The target was a MalT-like TPR region domain-containing protein from the BOP clade.

Target sequence (residues cited without a prefix): MGLGNPDYANTMYLLAKVLSQQGKGKDAEALIRESIRILEEAGLGESPACIQRMKFLSLELVKSKQLAEAENLQRKILHNLELSKVC

Starting antibody Fv (heavy chain H:, light chain L:, each numbered sequentially): VH: EVQLQQSGAEIVRSGASVKLSCAASGFTYKRFFIHWVKQRPEQGLEWIGWIILGKGYTAYAPKFQGKATMTADTSSNTAYLQLSRLTSEDTAVYFCNGNIFGGPPSDDDYWGQGTTLTVSS VL: DVLMTQTPLSLPVSLGDQASISCRSSQSLLDDDGNTYLEWYLQKPGQSPKLLIYKASNRFSGVPDRFSGSGSGTDFTLKISRVEAEDLGVYYCFQGSPSSATFGGGTKLEIK

The predicted pose of the binder on its target:
Amino acid sequence: MGLGNPDYANTMYLLAKVLSQQGKGKDAEALIRESIRILEEAGLGESPACIQRMKFLSLELVKSKQLAEAENLQRKILHNLELSKVC
Amino acid sequence: EVQLQQSGAEIVRSGASVKLSCAASGFTYKRFFIHWVKQRPEQGLEWIGWIILGKGYTAYAPKFQGKATMTADTSSNTAYLQLSRLTSEDTAVYFCNGNIFGGPPSDDDYWGQGTTLTVSS
Amino acid sequence: DVLMTQTPLSLPVSLGDQASISCRSSQSLLDDDGNTYLEWYLQKPGQSPKLLIYKASNRFSGVPDRFSGSGSGTDFTLKISRVEAEDLGVYYCFQGSPSSATFGGGTKLEIK
Repeated sequence: MGLGNPDYANTMYLLAKVLSQQGKGKDAEALIRESIRILEEAGLGESPACIQRMKFLSLELVKSKQLAEAENLQRKILHNLELSKVC
Repeated sequence: EVQLQQSGAEIVRSGASVKLSCAASGFTYKRFFIHWVKQRPEQGLEWIGWIILGKGYTAYAPKFQGKATMTADTSSNTAYLQLSRLTSEDTAVYFCNGNIFGGPPSDDDYWGQGTTLTVSS
Repeated sequence: DVLMTQTPLSLPVSLGDQASISCRSSQSLLDDDGNTYLEWYLQKPGQSPKLLIYKASNRFSGVPDRFSGSGSGTDFTLKISRVEAEDLGVYYCFQGSPSSATFGGGTKLEIK
């Protein structure tokens, strides 16, 4: 099983969305962090897919009152969006 | 070779409960989505829900919440579907379908052979 | 819940004909990951269903190229360019959102 496989990362994102809808925010957060980590290690941290997952994580962090990390993540998202526009 | 082996036919009284099984073989334990699908005689397919073998996460169709309970045993790579308070509407063939976690979607079509459940009065 | 409407319910054909089956969803099947989670299955008599098409237009491994899927949003079509005897059975569309999945009502492909 290839742990850096983008399909694996996408499956974790889909599952994170389901768990969030079920009120299981902590489980959703763990899965989305793993999904992001996999993409970043594969060199895809600035990809639209990774940015979308960071946006999802940001919303989960706000829901769980992790406001400092949510703010830091929003700055990272903005930076990555600027990089993707240069491409 | 991945195979899904379902438990044998069941005849169960109205009002009772039943537990159907779907055993995966041909791989070592991995995260694996098992879907359960119902087909009443001469009827179409109905999705019941899915369970992930490794973590036990589930999702259910609204119609089956309270009727169906999905569980799994990771040591035996087996998923279970429990149906409660059986009525004649539960008489059907029940299929399991499975995905290999992390594989391309085109590799994820494994079906069990179906289990016939007959609910008697 | 997403409703899936298939037409026709029964499709009589002669061997060699082109067949076309329609599936309509009550809401868009486009996910925010850019994928459209629409699948087509064939269930032959006495058998389990088998996957034909995933993500609206991709043929599953081993599926002949006479099968094609198309469509987006809420409207989808399965076409069989030259029907063969082994193609007879009931076709189901399926919206495969992980949160709530739904089968269409089925279309029986049968000989005239």

Nothing here was measured: the structures were computed, and each swap's effect was inferred from how a model rated the predicted interface.

Step 1 combined H:R31S/H:Y57N/L:D32I/L:Y37L. H:Arg31 had grazed the target's Tyr8, and H:Tyr57 had rested on Leu15, Leu19 and Asp27. L:Asp32 had hydrogen-bonded to Tyr13 and formed a salt bridge with Lys17, while L:Tyr37 had bonded to Asn10 and covered Leu14. The variant was predicted to bind far more weakly than the starting design, which remained the incumbent. No reliable complex emerged, and no single swap could be blamed.

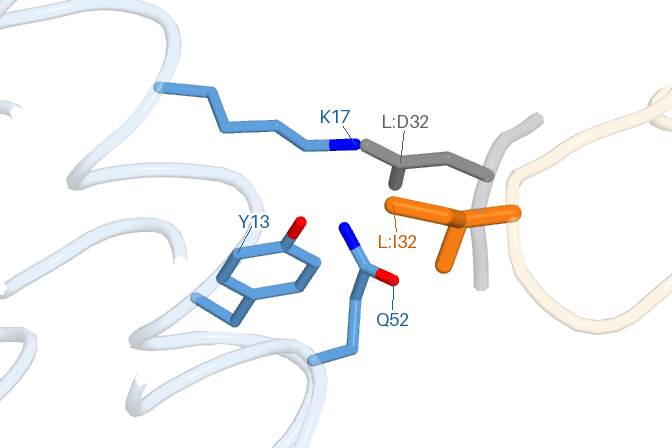
L:D32I, overlaid on the earlier pose, with the old side chain gray, the new one orange, and target Tyr13, Lys17 and Gln52 blue. Only one of the repeated predictions is pictured each time, with dashes for its possible hydrogen bonds; the text counts only contacts that most of the models share.

Step 2 tried L:P98S alone, replacing a CDR-L3 proline that lay against Leu14. This was expected to hurt badly, and the antibody could no longer be placed with confidence. A small polar serine was probably a poor partner for leucine, and may also have loosened the loop.

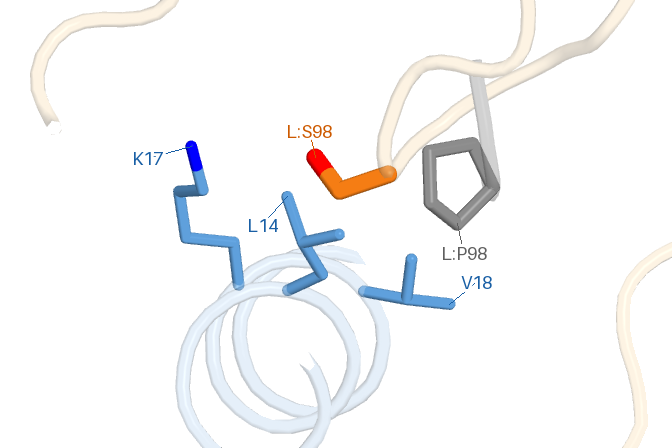
L:P98S beside target Leu14, Lys17 and Val18.

In step 3, H:W50F/H:Y57M/L:D32V changed the tryptophan on Leu15 and Val18, the tyrosine on Leu15, Leu19 and Asp27, and the aspartate holding Tyr13 and Lys17. Much weaker binding was predicted, with no dependable structure. Less aromatic surface over the leucines or the missing negative charge could have been responsible.

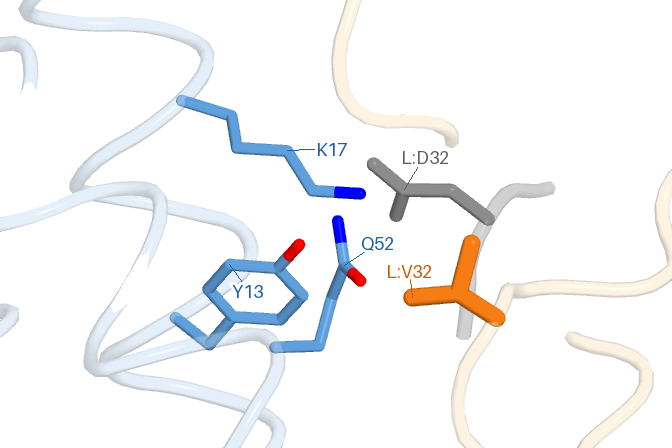
L:D32V with target Tyr13, Lys17 and Gln52.

Step 4 made H:I52L/H:F101M/L:P98I. H:Ile52 had contacted Leu15, H:Phe101 had lain across Tyr8, Thr11 and Met12, and L:Pro98 had met Leu14. Predicted binding was essentially unchanged, so the incumbent stayed. H:Met101 kept the phenylalanine's partners, L:Ile98 reached Leu14, Leu15 and Val18, and L:Asp32 gained a backbone hydrogen bond with Gln52. However, H:Leu52 only brushed Leu15, and H:Trp50 left Val18. Gains and losses apparently cancelled. The contrast with serine suggested that L:98 needed nonpolar bulk more than proline specifically.

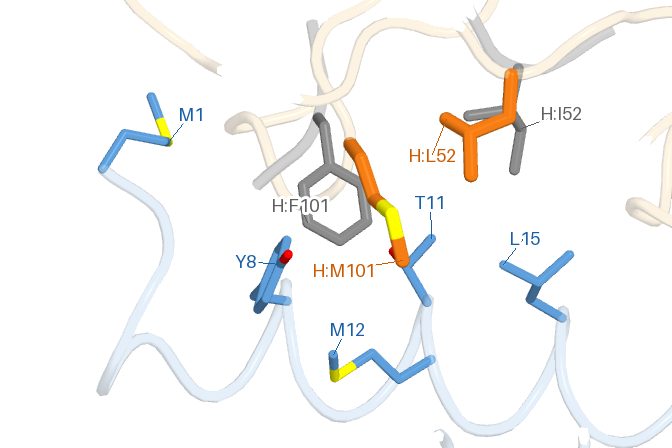
H:F101M and H:I52L with target Met1, Tyr8, Thr11, Met12 and Leu15.

Step 5 introduced H:T58A/H:G103K/L:D32I/L:S99T. H:Thr58 had made a backbone hydrogen bond with Gln22, and L:Asp32 had engaged Tyr13 and Lys17. H:Gly103 had only skimmed Asp7, as L:Ser99 had Val18 and Gln21. Together the swaps were expected to hurt severely. The binding mode was uncertain, though isoleucine could not have supplied the salt bridge to Lys17.

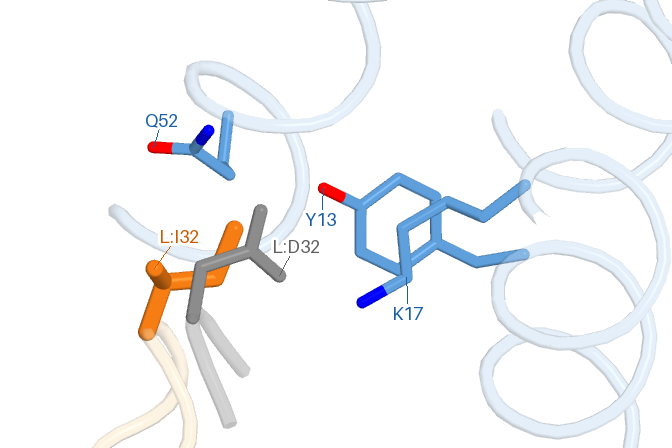
L:D32I, overlaid on the earlier pose, near target Tyr13, Lys17 and Gln52.

Step 6 tested H:R31K/H:A59V/H:G102R. H:Arg31 and H:Ala59 had lightly touched Tyr8 and Gln22, respectively, and H:Gly102 had formed a backbone hydrogen bond with Asn5. The prediction was for far weaker binding, without a trustworthy pose. Arginine may have crowded a loop that relied on glycine's small size and flexibility, but that swap was not isolated.

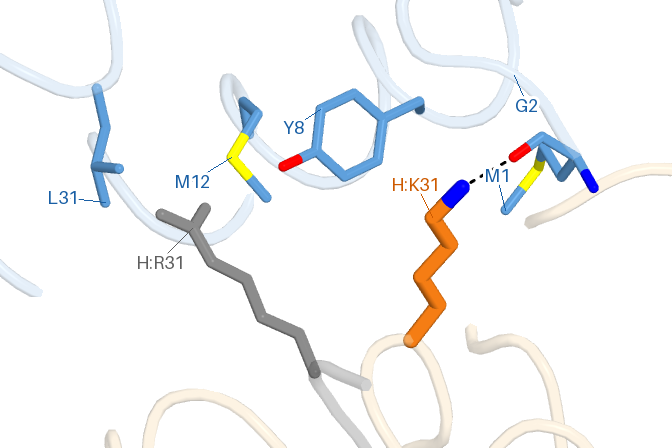
H:R31K with target Met1, Gly2, Tyr8, Met12 and Leu31.

In step 7, H:Y57G/H:F101R/L:D32S/L:S99T replaced the ring on Leu15, Leu19 and Asp27, the ring on Tyr8, Thr11 and Met12, the aspartate at Tyr13 and Lys17, and the serine near Val18 and Gln21. This set was predicted to bind much more weakly. It gave no credible complex, plausibly because aromatic packing and a salt bridge were removed at once.

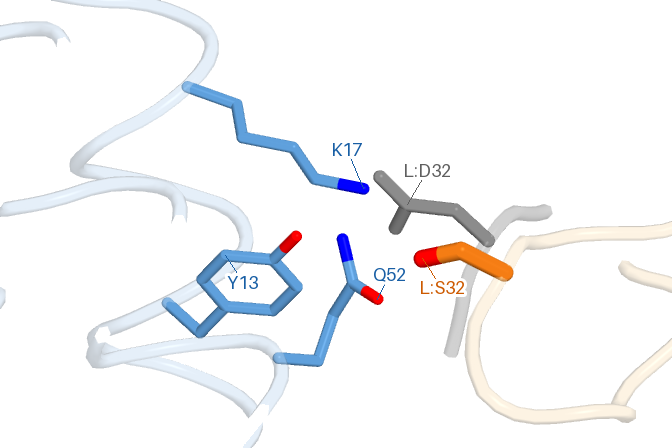
L:D32S, overlaid on the earlier pose, with target Tyr13, Lys17 and Gln52.

Step 8 applied H:F101M/L:D32P/L:Y37A. The phenylalanine had covered Tyr8, Thr11 and Met12, the aspartate had held Tyr13 and Lys17, and the tyrosine had spanned Asn10 and Leu14. The combination was expected to hurt. H:Met101 sat on Thr11, Met12 and Leu15, and L:Pro32 on Tyr13 and Leu14, but L:Ala37 made no lasting contact. L:Asp31 also lost Lys17, and H:Tyr57 left Leu15. New links from H:Tyr57 to Asp27 and from L:Asp33 to Arg53 seemingly could not offset the disrupted polar network of CDR-L1.

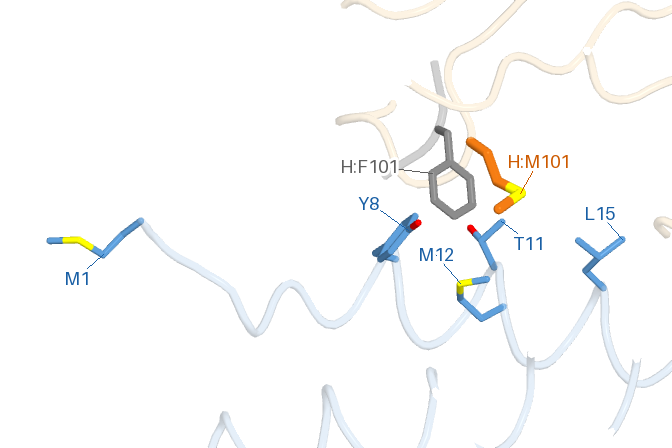
H:F101M among target Met1, Tyr8, Thr11, Met12 and Leu15.

Step 9 used H:F101A/H:P105A/L:D32F, changing that same phenylalanine and aspartate along with a proline that had no regular target partner. Binding was predicted to be far weaker, and the antibody's position was unresolved. Alanine offered little packing surface, and phenylalanine no charge for Lys17; either might have contributed.

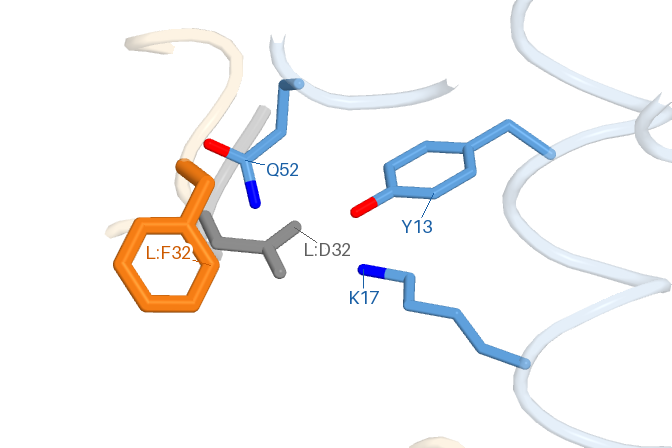
L:D32F, overlaid on the earlier pose, beside target Tyr13, Lys17 and Gln52.

Step 10 brought H:K30W/L:D32L/L:Y37F. H:Lys30 had just reached Met1, L:Asp32 had paired with Tyr13 and Lys17, and L:Tyr37 with Asn10 and Leu14. These swaps were expected to hurt greatly and yielded no reliable geometry. Both light-chain swaps roughly preserved shape while removing polar groups, hinting that shape alone was insufficient, although the bulky tryptophan could also have mattered.

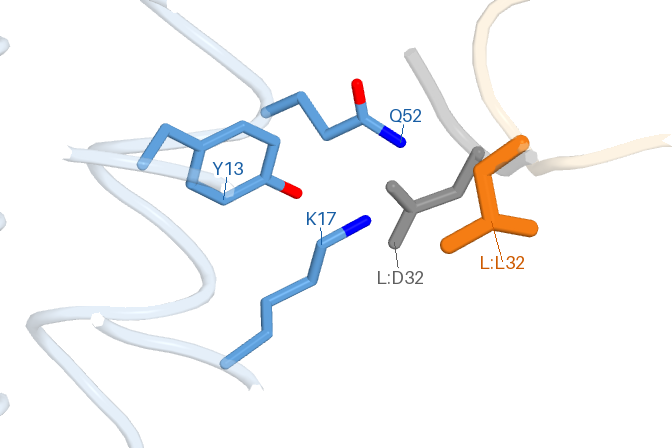
L:D32L near target Tyr13, Lys17 and Gln52.

Step 11 made the single swap H:R31I, at the CDR-H1 arginine that grazed Tyr8. The variant was predicted to bind more tightly and became the incumbent. H:Ile31 settled against Tyr8 and Thr11, with a backbone hydrogen bond to Tyr8, and the pose shifted. H:Tyr57 bonded to Asp27, while H:Gly102 and H:Gly103 gained backbone bonds with Asn10 and Thr11, respectively. In exchange, H:Phe33 and H:Phe101 lost their packing against Thr11, and H:Tyr57 its packing against Leu15. A compact hydrophobic side chain probably suited this patch better than a long charged one.

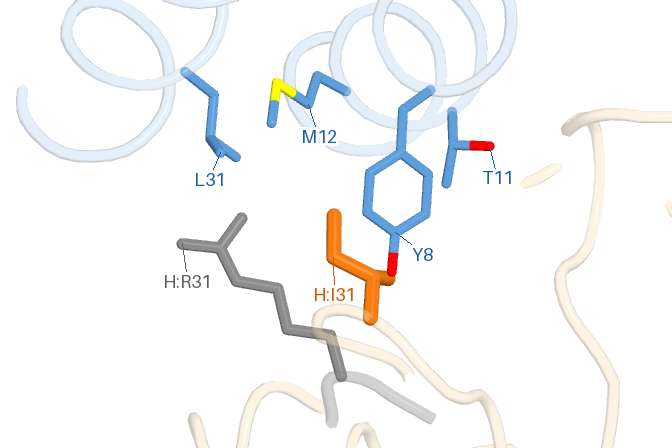
H:R31I with target Tyr8, Thr11, Met12 and Leu31.

Step 12 added H:F101E, where the ring now only skirted Thr11 and Leu14. Weaker binding was predicted, and the swap was dropped. H:Glu101 lay against Thr11, but the backbone bonds of H:Gly102 and H:Gly103 disappeared, as did the contact of H:Pro104 with Asp7. The cost seemed to come from disturbing the rest of CDR-H3.

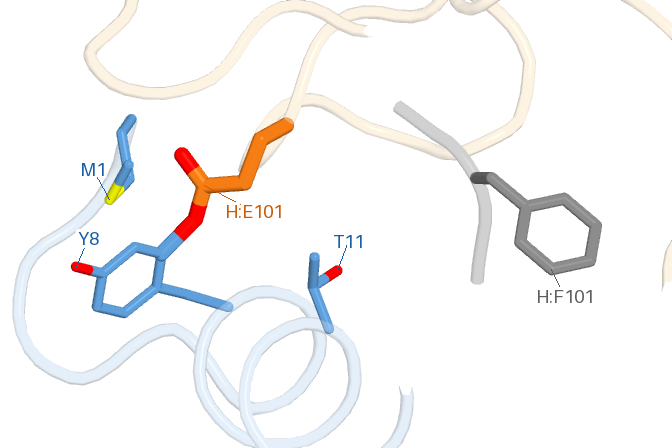
H:F101E, with the old binder overlaid on the new pose, near target Met1, Tyr8 and Thr11.

Step 13 tried H:I52T/H:F101E/L:A56V. H:Ile52 had rested on Leu15, H:Phe101 had loosely met Thr11 and Leu14, and L:Ala56 had lacked a stable contact. The set was expected to help, and all three swaps entered the incumbent. H:Glu101 made a backbone hydrogen bond with Thr11, and H:Tyr57 regained Leu15, while H:Gly102 lost its bond to Asn10 and L:Pro98 left Val18. Neither H:Thr52 nor L:Val56 touched the target consistently. Since glutamate alone had been unfavorable, the accompanying swaps evidently mattered, but the contacts did not explain how.

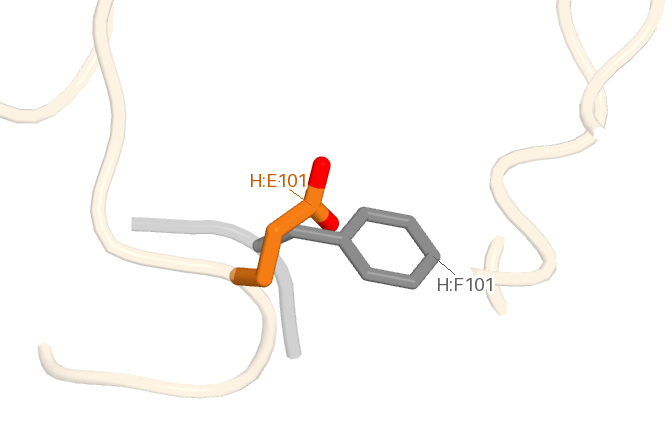
H:F101E, with no target residue close enough to draw.

Step 14 combined H:K30P/L:G96A/L:S97N/L:A101P, all at positions then without persistent target contacts. Tighter binding was predicted, and the set was carried forward. H:Pro30 leaned on Leu3, L:Asn97 brushed Leu14, and H:Gly102 recovered its bond with Asn10. L:Ala96 and L:Pro101 found no steady partner. The added nonpolar contact and stiffer loops were plausible causes, though their shares could not be separated.

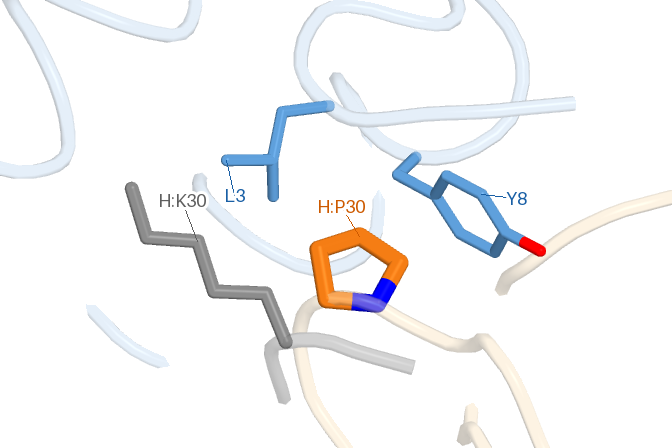
H:K30P beside target Leu3 and Tyr8.

Step 15 made H:P30K/H:I31Y/L:D33Y/L:P98T. In the incumbent, H:Pro30 had touched Leu3, H:Ile31 had come to lie on Met12 and Leu15, L:Asp33 had bonded to Asn10 and contacted Tyr13, and L:Pro98 had met Leu14. The variant was predicted to bind far more weakly and was discarded. With no convincing complex the cause remained open, but threonine at L:98 echoed the polar serine of step 2.

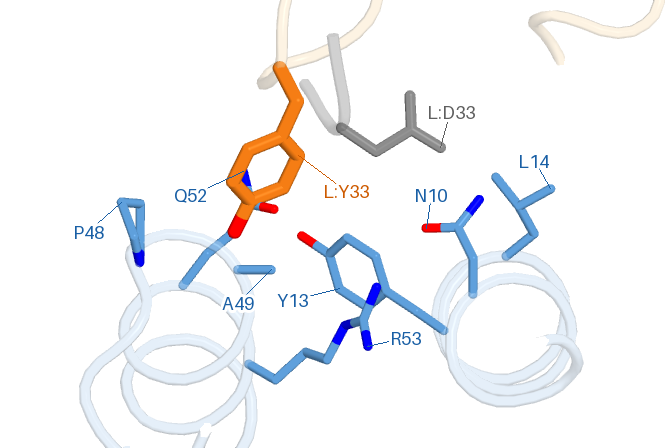
L:D33Y, overlaid on the earlier pose, with target Asn10, Tyr13, Leu14, Pro48, Ala49, Gln52 and Arg53.

The best design came from step 14 and was predicted to bind far more tightly than the start. It carried H:K30P/H:R31I/H:I52T/H:F101E and L:A56V/L:G96A/L:S97N/L:A101P.

Its sequence: VH: EVQLQQSGAEIVRSGASVKLSCAASGFTYPIFFIHWVKQRPEQGLEWIGWITLGKGYTAYAPKFQGKATMTADTSSNTAYLQLSRLTSEDTAVYFCNGNIEGGPPSDDDYWGQGTTLTVSS VL: DVLMTQTPLSLPVSLGDQASISCRSSQSLLDDDGNTYLEWYLQKPGQSPKLLIYKVSNRFSGVPDRFSGSGSGTDFTLKISRVEAEDLGVYYCFQANPSSPTFGGGTKLEIK

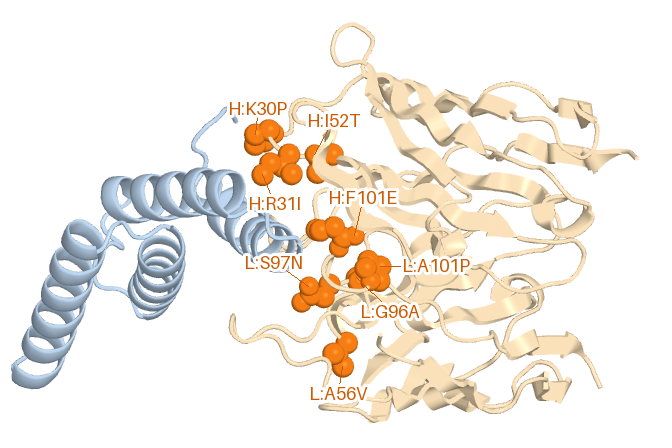
The whole final complex, with the target pale blue, the binder pale orange, and side chains that differ from the start as orange spheres.

Overall, the predictions favored nonpolar side chains along the target's hydrophobic helix face. Aromatic H:Phe33, H:Trp50 and H:Tyr57 covered the Leu15, Val18 and Leu19 patch, while H:Tyr29, H:Ile100 and H:Pro104 surrounded Tyr8, and H:Pro30 met Leu3. The clearest single-swap preferences were isoleucine over arginine at H:31, finally against Met12 and Leu15, and proline over serine at L:98, against Leu14.

They also favored keeping the polar partners: acidic L:Asp31 and L:Asp32 for Lys17, L:Asp33 and L:Tyr37 for Asn10, and H:Tyr57 for Asp27. Backbone hydrogen bonds tied H:Thr58 to Gln22, and H:Glu101, H:Gly102 and H:Gly103 to Asn10 and Thr11. They disfavored small polar residues at L:98 and H:F101E on its own. Every variant that replaced L:Asp32, L:Tyr37, H:Tyr57 or either of those glycines was also predicted to bind more weakly, which argued for preserving them, although none was changed alone.